# Antibody designs against a cupin barrel protein

The target was the Cupin 2 conserved barrel domain protein from Betaproteobacteria: MTLLKFFLIAFVLVLPQHGHADDSRKHYYTDIPGIEANVLIKTTTSWNGAKLPSYGEGQPEITIIRYRFAPGASIPMHMHPVINAGVLLQGELHIFTKTGEKISLKAGEPLVELFKEWHYGSNPGVEPVDLIVVYAGTVGTPLTIREK

The starting antibody Fv, numbered sequentially along each chain, was: VH: EVQLQESGPSLVKPSQTLSLTCSVTGDSVAENVWSWIRKFPGNKLEYMGYIRVDGITYYHPSLKSRISITRDTSKNQHYLQLSSVTTEDTATYYCANLANGYWGEGTLVTVSA VL: DIVLTQSPATLSVTPGDSVSLSCRASQSIYSYLHWYQQKSHESPRLLIKYADTLFSGIPSRFSGSGSGTDFTLSINSVETEDFGMYFCQQTSSDPLTFGGGTKLEIK

Predicted structure:
Amino acid sequence: MTLLKFFLIAFVLVLPQHGHADDSRKHYYTDIPGIEANVLIKTTTSWNGAKLPSYGEGQPEITIIRYRFAPGASIPMHMHPVINAGVLLQGELHIFTKTGEKISLKAGEPLVELFKEWHYGSNPGVEPVDLIVVYAGTVGTPLTIREK
Amino acid sequence: EVQLQESGPSLVKPSQTLSLTCSVTGDSVAENVWSWIRKFPGNKLEYMGYIRVDGITYYHPSLKSRISITRDTSKNQHYLQLSSVTTEDTATYYCANLANGYWGEGTLVTVSA
Amino acid sequence: DIVLTQSPATLSVTPGDSVSLSCRASQSIYSYLHWYQQKSHESPRLLIKYADTLFSGIPSRFSGSGSGTDFTLSINSVETEDFGMYFCQQTSSDPLTFGGGTKLEIK
Repeated sequence: MTLLKFFLIAFVLVLPQHGHADDSRKHYYTDIPGIEANVLIKTTTSWNGAKLPSYGEGQPEITIIRYRFAPGASIPMHMHPVINAGVLLQGELHIFTKTGEKISLKAGEPLVELFKEWHYGSNPGVEPVDLIVVYAGTVGTPLTIREK
Repeated sequence: EVQLQESGPSLVKPSQTLSLTCSVTGDSVAENVWSWIRKFPGNKLEYMGYIRVDGITYYHPSLKSRISITRDTSKNQHYLQLSSVTTEDTATYYCANLANGYWGEGTLVTVSA
Repeated sequence: DIVLTQSPATLSVTPGDSVSLSCRASQSIYSYLHWYQQKSHESPRLLIKYADTLFSGIPSRFSGSGSGTDFTLSINSVETEDFGMYFCQQTSSDPLTFGGGTKLEIK
């Protein structure tokens, strides 16, 4: 996570009647004792740097899926016609584009997955992968399209 | 520093098989996706295919009956074979790792009787 | 197959000029468009990934823009080493395809 960008946004010191850092904490409730918040990711791009699309029109349909992949399991070449993001809870997950760009995720790490770009994945490790993915779709749009 | 170098014959007769080797130093053939691209006279580039980390291949549909991309991870090399060549296969052939922007120097292959 | 149409085919400029090269896709490829430079007797050199992301080691006078079907590579204050061929490439759909190129030449 690149924290320098958040720091640059958070500080406006010209009129000290109020601080922008205090306003940011209210959005995350970190001004309340007993609440902690850590931003895992804030981005306009998928993990390989490609820009995400604008949110589409139509009735939103949110799907949240928890995936478990045995050691050595692989996901065939596919793409997502919807914006999706997730967090790896356990294990190690490798994801590749067709051209060979790669991300290696470990437990605790977030993922903003590829939009309409072909990719495949595998569990190269000895532990199960446990992954939660949120799909921000539209009614009638499939979550995954497999190659073939 | 990663370096890719194509090697093989510069002249191939029609109906023969074109065989090229890409030798890689500074990176692992076993851990990357490797592509072959050719440039025809007149500057037209054609993406020919790739081999994945797991050994699965993709080939351009127009070449699928004639092309084979393979690798030998112990030699840190990958290979292109194109069978039944014609004069239309005359081109400069490149091996590449497209993800990281690494390209070989290219090798001109002329198909001529 | 996705056709990438580059224009102009040839662009003649004087060093110090600023130029824009066009790549138009036959259908939306979102931001999955990449730019390469190829000088005489050299291999292609990746300049821009994903429409606007400058590749490592590429001078900041190069920039890219666009999304969907219309894309532009801009060179601010062309230098003598910039003359050569420029190709766009898409990775949105199989087969992966290249544009026909734009030749940037000295006036």

All structures and outcomes described here were computed from models of the binding interface, and none was measured.

1. The first design, light-chain Y32H in CDR-L1, was predicted to bind better than the starting antibody. The tyrosine had rested against target A50, F115, K116 and E117 and hydrogen-bonded to the F115 backbone. Histidine kept that bond and the E117 contact, and added a bond to the K116 backbone, while light-chain Y50 picked up packing against E117. A smaller polar ring probably fitted this exposed stretch of backbone more comfortably. The design became the baseline.

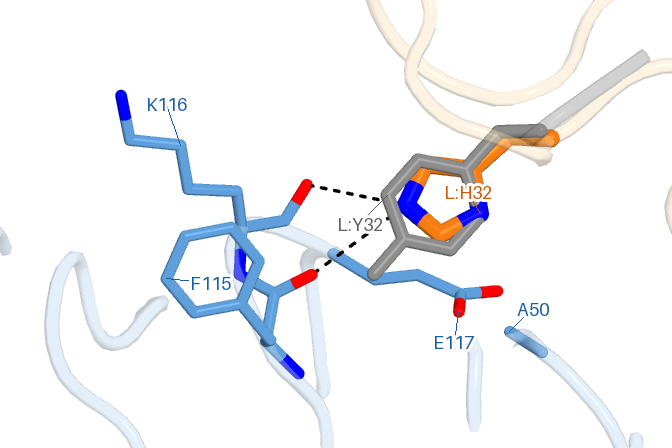
Light-chain Y32H beside target A50, F115, K116 and E117, with the old side chain gray, the new one orange and the target's residues blue. Only one of the repeated predictions is pictured each time, with dashes for its possible hydrogen bonds; some don't hold up in repeat predictions, and the text doesn't count them.

2. Light-chain D52Y, in CDR-L2, gave a poorer predicted binder. The aspartate had formed a salt bridge with target K51, whereas tyrosine only lay against that lysine. Light-chain T53 gained a hydrogen bond to the target's G49 backbone, but heavy-chain Y50 came away from target K98, and light-chain Y30 and H32 lost their hold on target F115. The new packing apparently did not repay these losses, and D52 stayed.

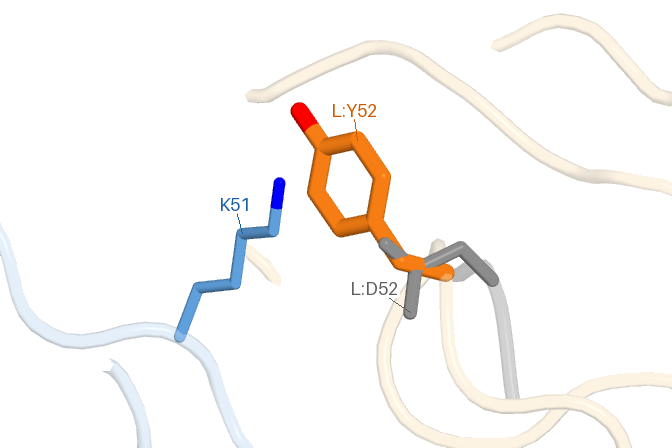
Light-chain D52Y next to target K51.

3. With light-chain D52Y+T53K, predicted binding was about the same as the baseline's. Y52 again traded the salt bridge for packing on target K51, but now also hydrogen-bonded to the G49 backbone. K53, like the threonine, only grazed this target loop. Elsewhere, light-chain S92 gained a backbone hydrogen bond to target W118, while light-chain Y30 lost its bond to target K116. Gains and losses seem to have cancelled, and the baseline stood.

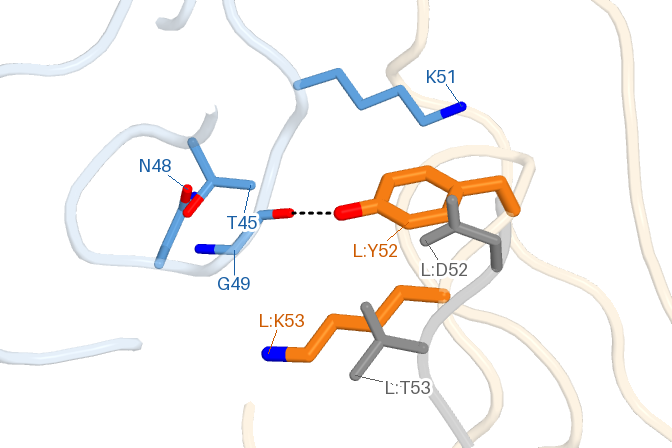
Light-chain D52Y+T53K with target T45, N48, G49 and K51.

4. Heavy-chain V33T+V53P plus light-chain Y30E was predicted to bind better. In CDR-L1, glutamate preserved the tyrosine's packing on target F115 and K116 and turned a hydrogen bond with K116 into a salt bridge. The heavy-chain contacts changed little: T33 in CDR-H1 held target T99 but let go of G100, and P53 in CDR-H2 sat on target F96 as valine had. The new charge pair is an attractive explanation, although this design could not separate the swaps. All three entered the baseline.

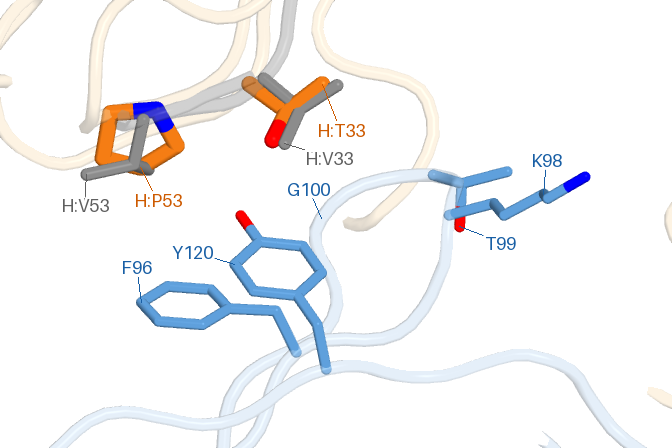
Heavy-chain V33T+V53P near target F96, K98, T99, G100 and Y120.

5. Heavy-chain T33V+P53V plus light-chain H32Y made a poorer predicted binder. These reversions left E30 as the only change from the start. V33 recovered target G100, and V53 still touched F96. Y32 regained target A50, but bonded to the F115 backbone where histidine had bonded to that of K116, and light-chain Y50 lost its packing on target E117. The result agreed with the earlier preference for histidine, though the heavy-chain swaps may have contributed. None was kept.

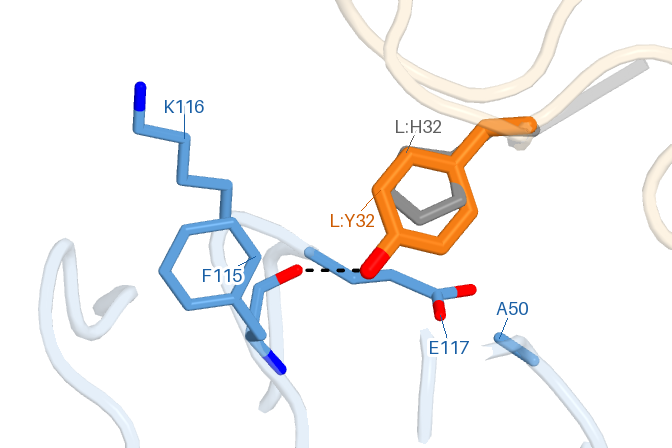
Light-chain H32Y with target A50, F115, K116 and E117.

6. Light-chain D52Y+T53K, tried again on the newer baseline, was predicted to bind better. As before, Y52 gave up the salt bridge, packed on target K51 and hydrogen-bonded to the G49 backbone, while K53 brushed N48 and G49. This time no contacts were lost elsewhere. In design 3 the pair had weakened light-chain Y30's grip on the target, so the glutamate now at that position may have tolerated it more readily. Both swaps were carried forward.

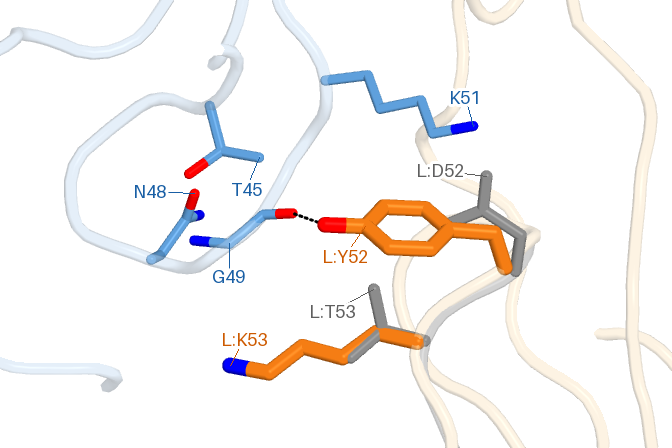
Light-chain D52Y+T53K beside target T45, N48, G49 and K51.

7. Heavy-chain Y50M plus light-chain Y50G was predicted to bind worse. The heavy-chain tyrosine, in CDR-H2, had been at the fringe of the interface, and methionine likewise only skimmed target K98. The light-chain tyrosine, in CDR-L2, had hydrogen-bonded to target N48, E101 and E117 and packed against them and A50. Glycine made no lasting contact. That loss was the likely cause, despite a few new contacts from CDR-L1, and both tyrosines were retained.

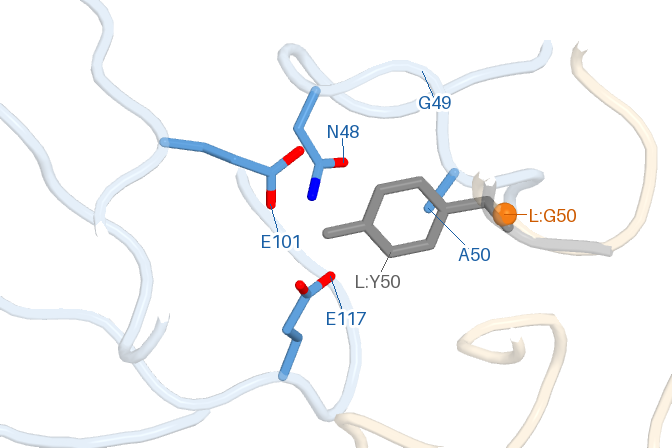
Light-chain Y50G with target N48, G49, A50, E101 and E117.

8. A poorer predicted binder came from light-chain Y50R+S92D. Arginine packed on target N48 and A50 and formed a salt bridge with E101, but lacked the tyrosine's hydrogen bonds to N48 and E117. In CDR-L3, D92 made a backbone hydrogen bond to target W118, while light-chain H32 lost its bond to the target's K116 backbone. Even beside target glutamates, a positive charge seemed no substitute for the phenol, though S92D may have shared the blame. The baseline was unchanged.

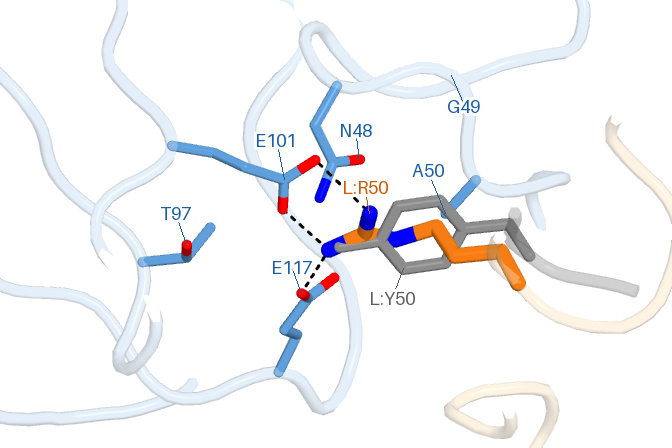
Light-chain Y50R among target N48, G49, A50, T97, E101 and E117.

9. Light-chain I29V+D94Y was also predicted to bind worse. Neither residue at position 29, in CDR-L1, made steady contact with the target. D94, in CDR-L3, had formed a salt bridge with target K98 while sitting close to the like charge of E147. Tyrosine removed that repulsion, packed on both residues and hydrogen-bonded to E147, but gave up the bridge. Either that loss or an indirect effect of V29 could have been responsible, and neither swap was adopted.

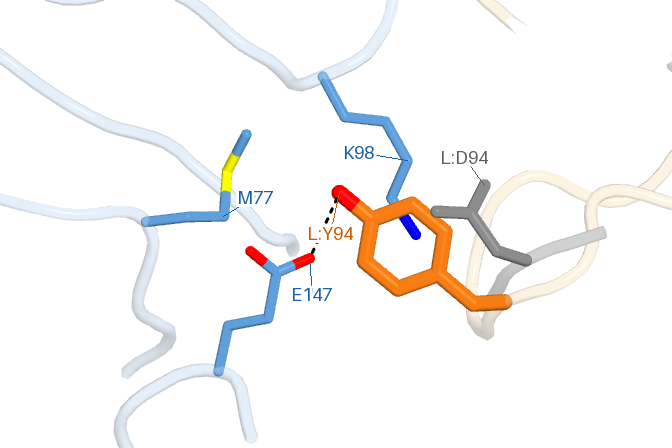
Light-chain D94Y with target M77, K98 and E147.

10. On its own, light-chain D94Y was a poorer predicted binder than the baseline. The tyrosine leaned on target K98 without engaging E147. In this form of the loop, relieving the repulsion apparently did not make up for the lost salt bridge, so D94 remained.

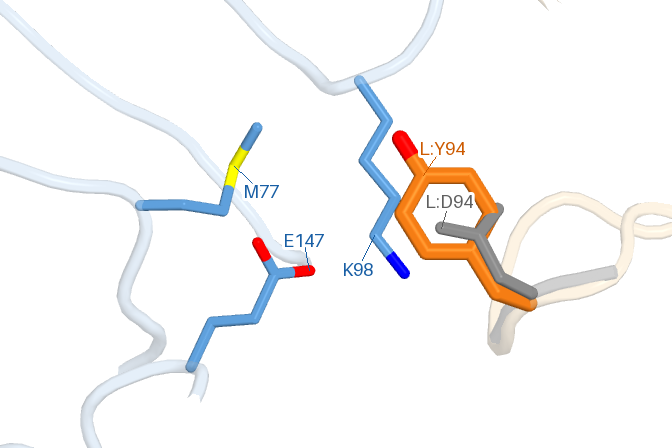
The single light-chain swap D94Y near target M77, K98 and E147.

11. Light-chain H32N+D94E left predicted binding essentially unchanged. Asparagine kept the hydrogen bond to the target's K116 backbone, though not the packing on E117. Glutamate reproduced both the salt bridge to target K98 and the awkward proximity to E147. Each swap preserved the main polar interaction, which probably explains the tie. The baseline was kept.

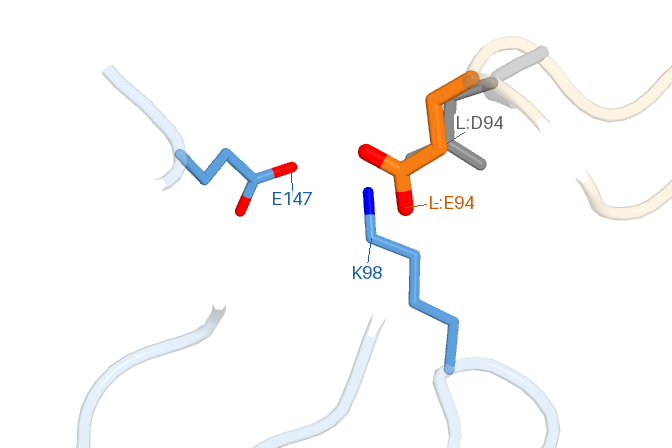
Light-chain D94E with target K98 and E147.

12. The design with light-chain Y50W+S92A was predicted to bind worse. Tryptophan packed on target N48, G49 and A50, but made none of the tyrosine's hydrogen bonds and lost E101 and E117. A92 had only the faint contact with target W118 that serine had. Aromatic bulk alone therefore seemed insufficient at light-chain 50, and both swaps were dropped.

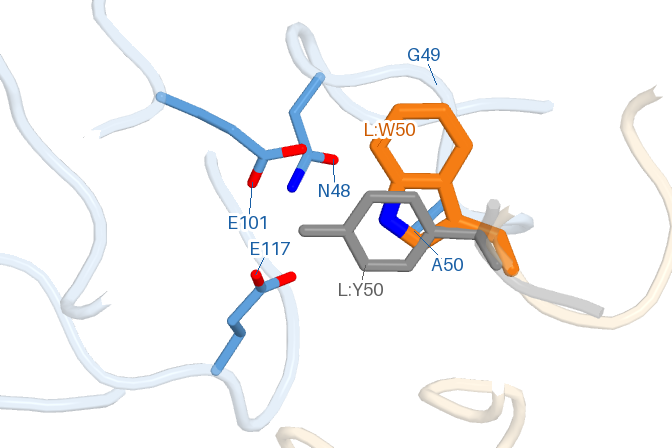
Light-chain Y50W beside target N48, G49, A50, E101 and E117.

13. Light-chain D94Y+P95V produced a better predicted binder. In place of the salt bridge, Y94 made a backbone hydrogen bond to target K98, packed on K98, W118 and E147, and hydrogen-bonded to E147. Heavy-chain Y58 also settled against target K98, and light-chain E30 against F115. V95, like the proline, had no steady target contact. Since D94Y alone had fared worse, replacing the rigid proline probably let CDR-L3 seat the tyrosine more fully. The pair joined the baseline.

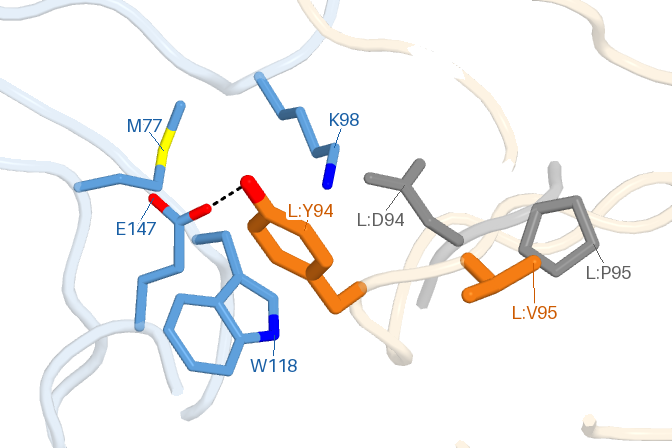
Light-chain D94Y+P95V with target M77, K98, W118 and E147.

14. Heavy-chain R52F, in CDR-H2, was predicted to bind worse. Arginine had packed on target Y120, and phenylalanine extended that contact to M77 and F96. Heavy-chain P53 and D54 gained contacts too, but heavy-chain T33 shifted from target T99 to G100 and heavy-chain Y58 left target K98. That rearrangement may have been costly, although the contacts do not clearly explain the result. R52 stayed.

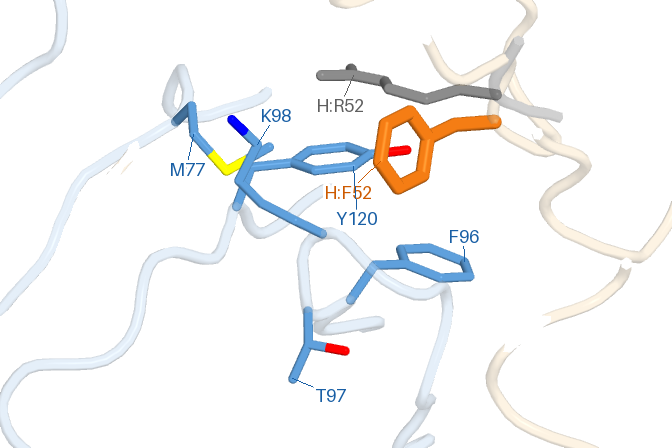
Heavy-chain R52F near target M77, F96, T97, K98 and Y120.

15. Light-chain E30L gave a poorer predicted binder. Leucine still packed on target F115 and K116 but could not form the salt bridge with K116, and light-chain H32 lost its bond to the F115 backbone. This single swap suggested that the charge at position 30 mattered beyond its packing. E30 was retained.

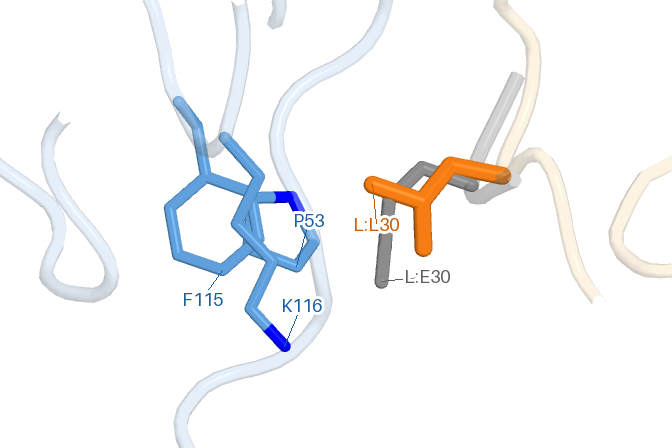
Light-chain E30L with target P53, F115 and K116.

The best design overall was design 13, which carried heavy-chain V33T+V53P and light-chain Y30E+Y32H+D52Y+T53K+D94Y+P95V. It was predicted to bind far better than the start, with a confidently modelled interface.

Its sequence was: VH: EVQLQESGPSLVKPSQTLSLTCSVTGDSVAENTWSWIRKFPGNKLEYMGYIRPDGITYYHPSLKSRISITRDTSKNQHYLQLSSVTTEDTATYYCANLANGYWGEGTLVTVSA VL: DIVLTQSPATLSVTPGDSVSLSCRASQSIESHLHWYQQKSHESPRLLIKYAYKLFSGIPSRFSGSGSGTDFTLSINSVETEDFGMYFCQQTSSYVLTFGGGTKLEIK

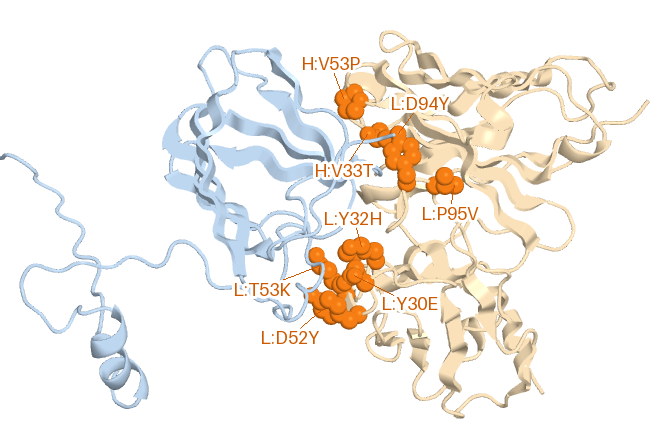
The whole final complex, with the target pale blue, the binder pale orange and the side chains that differ from the start as orange spheres.

The predictions favored an interface carried mainly by the light chain. Tyrosine at light-chain 50 supplied both packing and hydrogen bonds to target N48, E101 and E117, and every design that replaced it, with glycine, arginine or tryptophan, fared worse. Beside it, framework light-chain K49 paired with target E101. The target's F115–E117 loop favored an acid at light-chain 30 for K116 and a compact hydrogen-bonding residue at light-chain 32, such as histidine or perhaps asparagine. On the heavy chain, T33, L98 and A99 covered target T99–E101, R52 met target Y120, and Y50 and Y58 lay against target K98.

Tyrosines at light-chain 52 and 94 were favored only in context: Y52 with light-chain K53 once the swaps of design 4 were present, and Y94 with light-chain V95. The predictions argued against trading a salt bridge for packing alone, against stripping polar groups from light-chain 30 or 50, and against phenylalanine at heavy-chain 52 despite its wider contact.